# Reading the interface of a cupin-directed minibinder

The target was the Cupin 2 conserved barrel domain protein from Bacteroidota.

Target sequence: MENKFSESTPQRPQGHRTLNAPLVEMDLHKFIAQIKSEKTWVDGQHNSITIFKSELLRIVLIGLRTNAELKSHATNGVICVQVLEGQVKFITEEHTSTIEEGNMIALQLHEHIAHTVLALTETFFLLTVALAKEE

Starting binder sequence: GILVDAALLKEKVAEVNDPEFKKQLAALVEKAEKTGEISEEDYKFLNYIADQYPGYFDPEDIRIKR

Structure prediction before any mutation:
Amino acid sequence: MENKFSESTPQRPQGHRTLNAPLVEMDLHKFIAQIKSEKTWVDGQHNSITIFKSELLRIVLIGLRTNAELKSHATNGVICVQVLEGQVKFITEEHTSTIEEGNMIALQLHEHIAHTVLALTETFFLLTVALAKEE
Amino acid sequence: GILVDAALLKEKVAEVNDPEFKKQLAALVEKAEKTGEISEEDYKFLNYIADQYPGYFDPEDIRIKR
């Protein structure tokens, strides 16, 4: 299994980081500071950075301005949303949940359930995706 | 350059609606359609887009491996 890295881009000049290795340490305070400093955040409504990526697991740090939305189409698997700062409303066809700072939800994804995260205040949260193994 | 499936690339980025990203992606797709390849800078940009739109696509799935 080979280690995987991300590289810098004009939009993310401090983009180099380890995405996959036997052990990956993630300094969430540093990543939050990074996405707040980037032009995409300064001039926009949302900014996100993938901080772990393997065949079975992805972790993304996401920032949303007040009233910004992030919509997603789910694949089979499980997602977790953990709010680090702020407050969001998590919305599916059948459920609505308000997630306060420090709290989380897990959603088991079947049949491509669509979901929306709506920031009620300026929010930074973790999206963890556990991918289903193919059979 | 990096060999890519241009049709799959076009399909996967079609839902990106940000005006600046959409403009850059259109140029990238046109290059892929004409030559079957994109630059390394284009591929890095695709990974940045994947960061912004988690769950839409993985650039490795679009890349044609030798």

All structures here, and the binding outcomes drawn from them, were computed rather than measured.

## Helix 3 and the flanking loops

The first variant, Q24F, Q52M and E60Q, was strongly disfavored by the calculation. In the starting binder, Gln52 on helix 3 hydrogen-bonded to target His46, Asn47 and Ser48, loop residue Glu60 paired with target Lys4, and Gln24 on helix 2 grazed target Gln11. The variant could not be placed reliably, so the loss of polar contacts is only a plausible cause. The starting design remained the incumbent, the best so far.

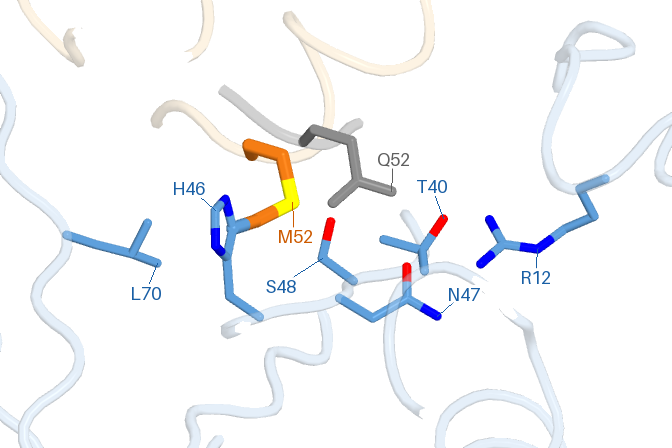
Q52M near target His46, Asn47 and Ser48, with the old side chain gray, the new one orange and target residues blue. Each close-up shows one of several predicted models, with close polar atoms joined by dashes; only those that persist from model to model count as bonds in the text.

E20R, Y56I and E60D were predicted to improve binding and were carried forward. Binder Glu20 had lacked a steady partner, whereas arginine, a long hydrogen-bond donor, reached from its loop to the backbone of target Thr40 and His46 and lay against Gly44. Binder Asp60 kept the salt bridge to target Lys4 and added Lys53, while position 56 stayed marginal. Either the arginine or the aspartate could explain the gain.

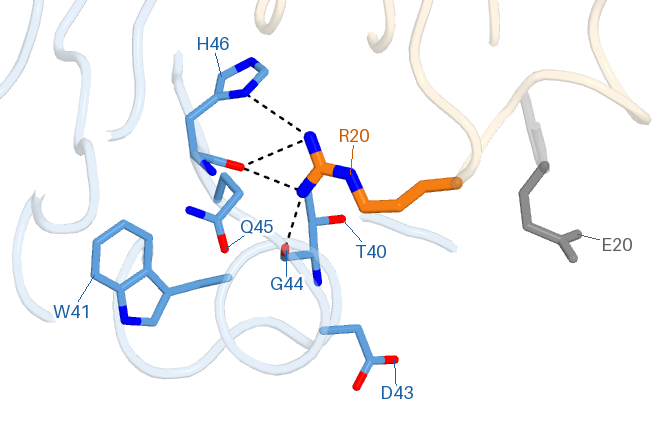
E20R beside target Thr40, Gly44 and His46.

With R20E and D60T, the design was less likely to bind, by the model. Glutamate could not donate arginine's hydrogen bonds, and neutral threonine gave up the salt bridges to the target lysines. Both losses probably mattered, though their shares are unknown.

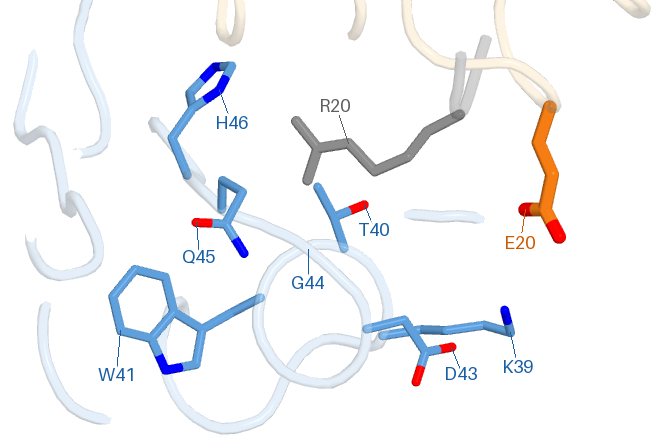
R20E beside target Thr40, Gly44 and His46.

The calculation disfavored R20Q, F21S and I56W. None of these loop positions retained a steady contact, and the hydrogen bond from binder Gln24 to target Gln11 disappeared. Since binder Phe21 and Ile56 had only brushed the target, losing Arg20 is the simplest explanation.

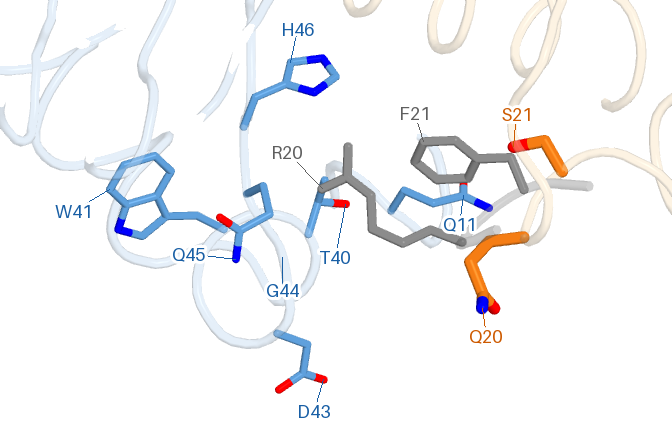
R20Q and F21S near target Gln11, Thr40 and His46.

## Around target Gln11 and Arg12

E15I with F21V was predicted to be very harmful. Binder position 15, on helix 1, had no steady contact before or after, and position 21 lost only a light touch on target Thr40. These contacts do not explain so large an effect. Binder Arg20 and Gln24 also lost hydrogen bonds, so the phenylalanine ring may have helped position its neighbors.

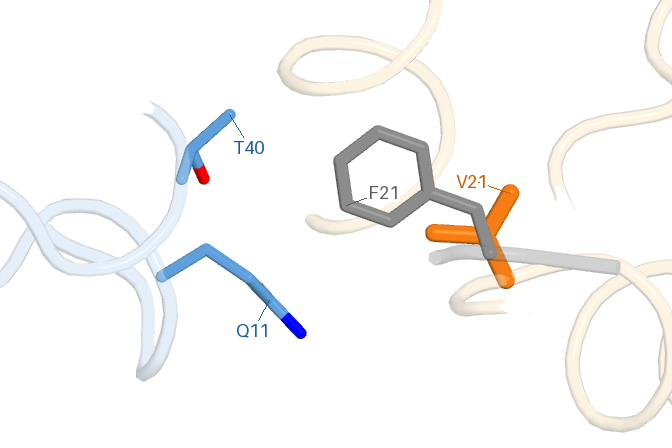
F21V near target Gln11 and Thr40.

Q24H, F45Y and N47L left the design far less likely to bind, by the model. Histidine dropped the hydrogen bond to target Gln11, although tyrosine on helix 3 still rested against that residue, and leucine lost a faint contact with target Lys53. Binder Glu40 also came close to target Glu7, suggesting some repulsion between the acids.

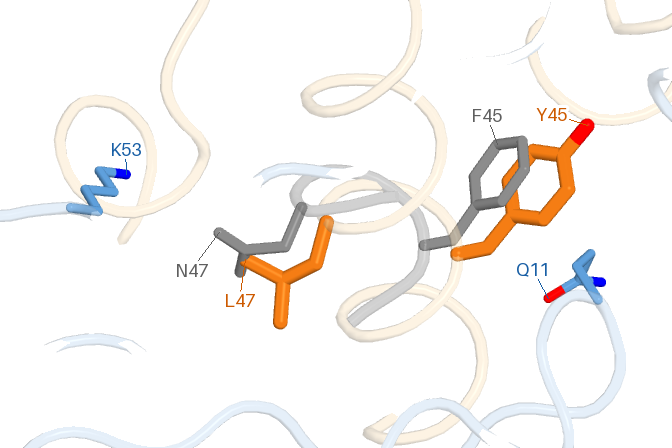
F45Y and N47L with target Gln11 and Lys53.

Together, R20S, Y48N and D58E were predicted to impair binding severely, and no dependable bound arrangement emerged. In the incumbent, Tyr48 on helix 3 lay against target Gln11, Arg12 and Thr40, while loop residue Asp58 paired with target Lys53 and Arg58. Asparagine lacks the ring's broad surface and serine lacks arginine's reach, either of which could have contributed.

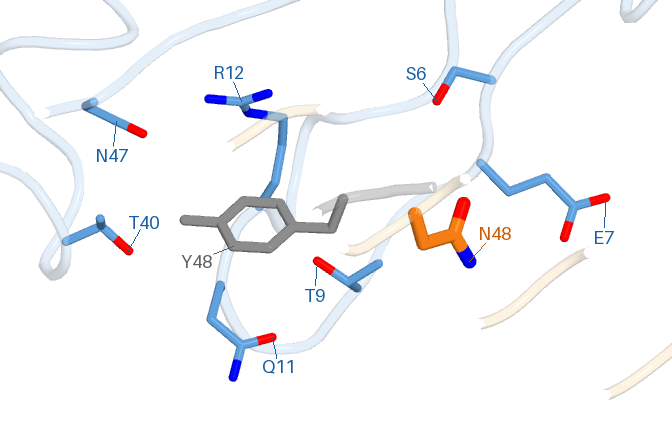
Y48N among target Gln11, Arg12 and Thr40.

K44R and D51K, both on helix 3, were heavily disfavored by the calculation, which found no convincing placement. Binder Lys44 had rested against target Glu7. Binder Asp51 had formed salt bridges with target Arg12 and Arg17 and hydrogen-bonded to Thr50. Putting a positive charge beside those arginines is a likelier cause than the conservative replacement at 44.

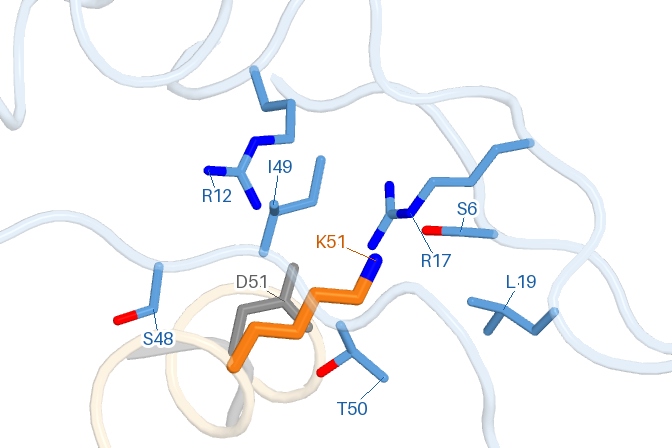
D51K, laid onto the earlier design's pose, near target Arg12, Arg17 and Thr50.

For F45L with N47F, the model predicted a large impairment of binding. Leucine only grazed target Gln11, where the flat ring had packed, and the new phenylalanine at 47 gained nothing against target Lys53. Binder Arg20 and Gln24 lost contacts too, hinting at a wider disturbance.

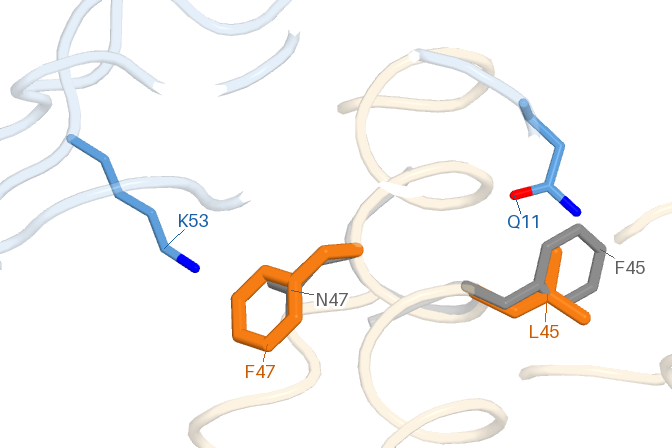
F45L and N47F with target Gln11 and Lys53.

## The end of helix 3 and the following loop

Y48H, Q52L and D58P were predicted to be harmful. The smaller histidine ring kept target Gln11 and Thr40 but lost Arg12. Leucine made packing contacts in place of glutamine's hydrogen bonds to target Asn47 and Ser48, and proline removed the salt bridges to target Lys53 and Arg58. The added packing apparently did not repay these losses.

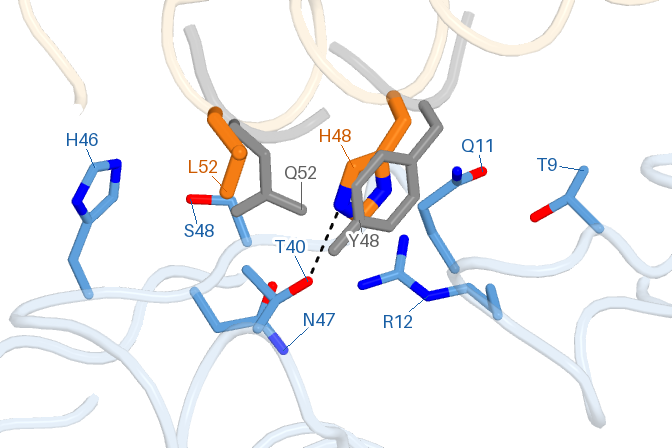
Q52L and Y48H near target Gln11, Thr40, Asn47 and Ser48.

The variant carrying E15M, F21Y and P54A was disfavored by the calculation. Binder Pro54 had nestled against target Val60, a nonpolar match that the smaller alanine scarcely maintained. Contacts at binder positions 15 and 21 were unchanged, but Arg20 lost its hold on the target backbone, offering another possible cause.

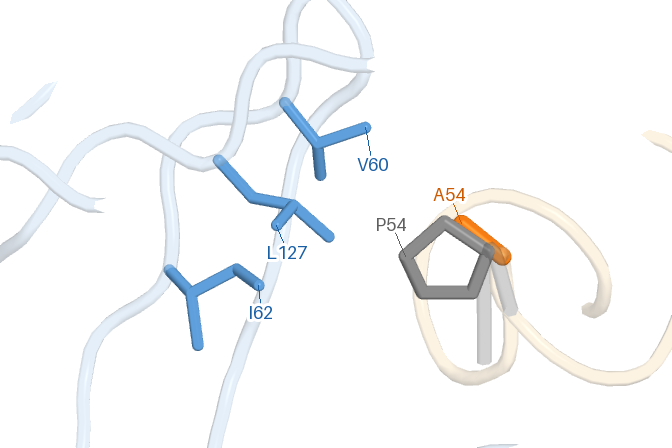
P54A near target Val60, Ile62 and Leu127.

R20Y, F21N and Y48W made binding less likely, by the model. Tryptophan covered the same target residues as tyrosine, without the hydrogen bond to Thr40, while binder positions 20 and 21 disengaged. The larger ring seemingly offered too little to offset the lost loop contacts.

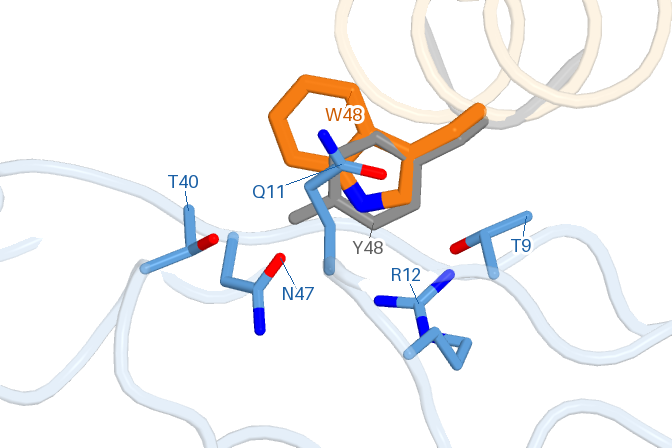
Y48W among target Gln11, Arg12 and Thr40.

E15L and D58S were predicted to impair binding. Binder position 15 again had no steady partner, while serine at 58 merely brushed target Lys53 and Arg58, with which aspartate had formed salt bridges. No other contacts changed, which suggests that this basic patch prefers an acid, though an effect of E15L cannot be excluded.

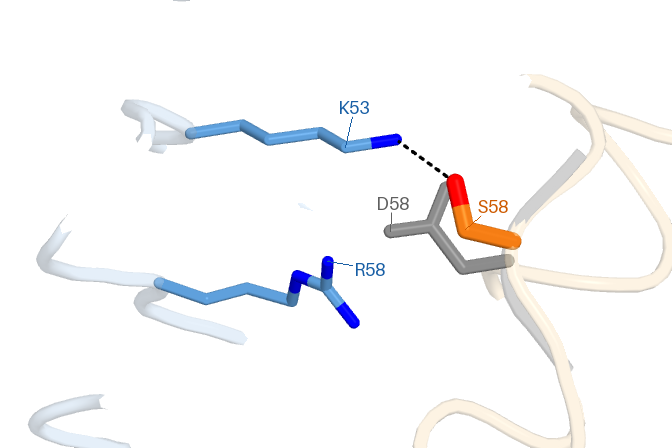
D58S beside target Lys53 and Arg58.

R20Q, Y48F and G55L were predicted to be harmless but no real help, so the incumbent stayed. Glutamine held target Thr40 but lost Gly44 and His46. Phenylalanine preserved the ring packing without tyrosine's hydrogen bond. In the loop, leucine traded glycine's backbone hydrogen bond to target Ser72 for packing against Ser72, Leu127 and Val129. Gains and losses may have cancelled.

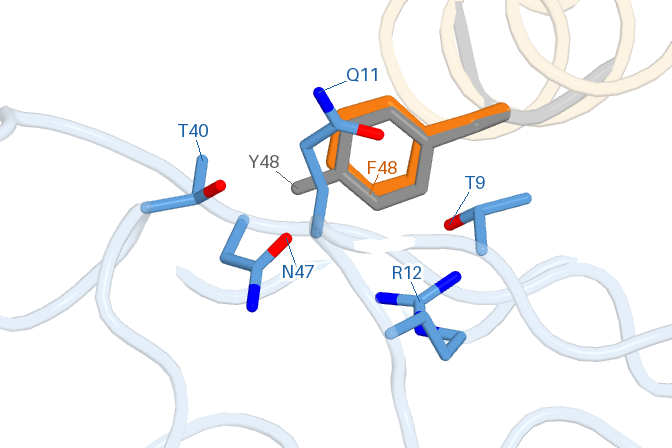
Y48F among target Gln11, Arg12 and Thr40.

Y48F and G55L on their own were favored by the calculation, and this variant became the incumbent. Binder Phe48 and Leu55 packed as in the preceding variant, while Arg20 added contact with target Asp43 and binder Phe21 settled against target Thr40. Covering the nonpolar target residues Leu127 and Val129 plausibly drove the gain, but the two replacements were never separated. The preceding variant differed only at position 20, so that comparison did isolate a predicted preference for arginine over glutamine.

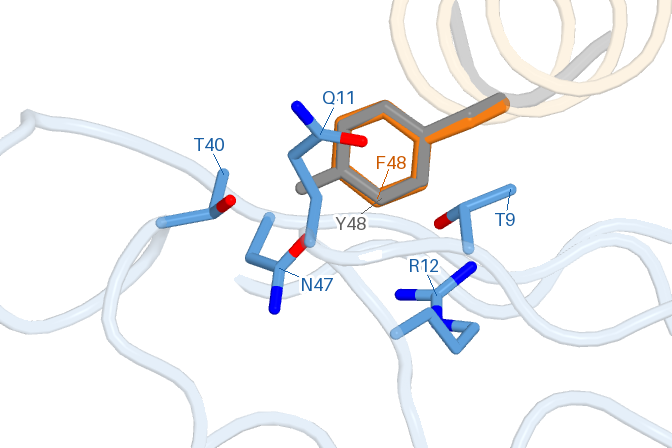
Y48F with target Thr9, Gln11, Arg12, Thr40 and Asn47.

F45N, F48W and D51E were predicted to be very harmful and were not kept. Asparagine lost the packing against target Gln11, and binder Arg20 lost contacts with target Thr40, Asp43 and Gly44. Tryptophan and glutamate retained their predecessors' partners, though their extra bulk may have shifted the fit.

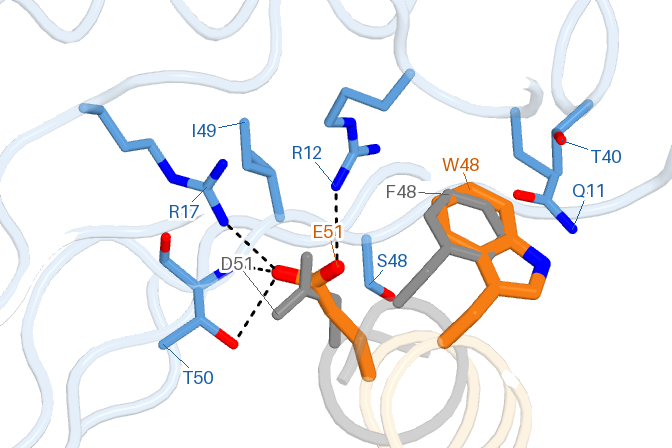
D51E and F48W near target Gln11, Arg12, Arg17 and Thr50.

## The whole interface

The best design carried E20R, Y48F, G55L, Y56I and E60D, and was far more likely to bind than the start, by the model.

Final binder sequence: GILVDAALLKEKVAEVNDPRFKKQLAALVEKAEKTGEISEEDYKFLNFIADQYPLIFDPDDIRIKR

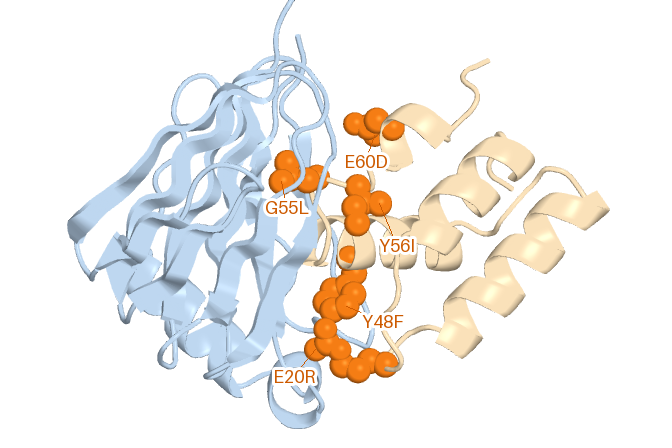
The final complex, with the target pale blue, the binder pale orange and side chains that differ from the start as orange spheres.

The predictions favor a binder that meets the target's positive charges with acids: Asp51 facing target Arg12 and Arg17, Asp58 facing target Lys53 and Arg58, and Asp60 facing target Lys4 and Lys53. They also favor hydrogen bonding from binder Arg20 to the backbone of target Thr40 and His46, from binder Gln52 to target Asn47 and Ser48, and possibly from binder Gln24 to target Gln11.

For packing, the favored binder has phenylalanines at 21, 45 and 48 around target Gln11 and Thr40, with no need for a hydroxyl at 48. Its Pro54 and Leu55 supply nonpolar surface against target Val60, Leu127 and Val129.

The calculations argue against a positive charge at binder position 51, neutral residues at 58 or 60, nonpolar replacements at 52, and the loss of Arg20 or the rings at 21 and 45. Apart from arginine over glutamine at 20, these preferences are inferred from replacements made in groups.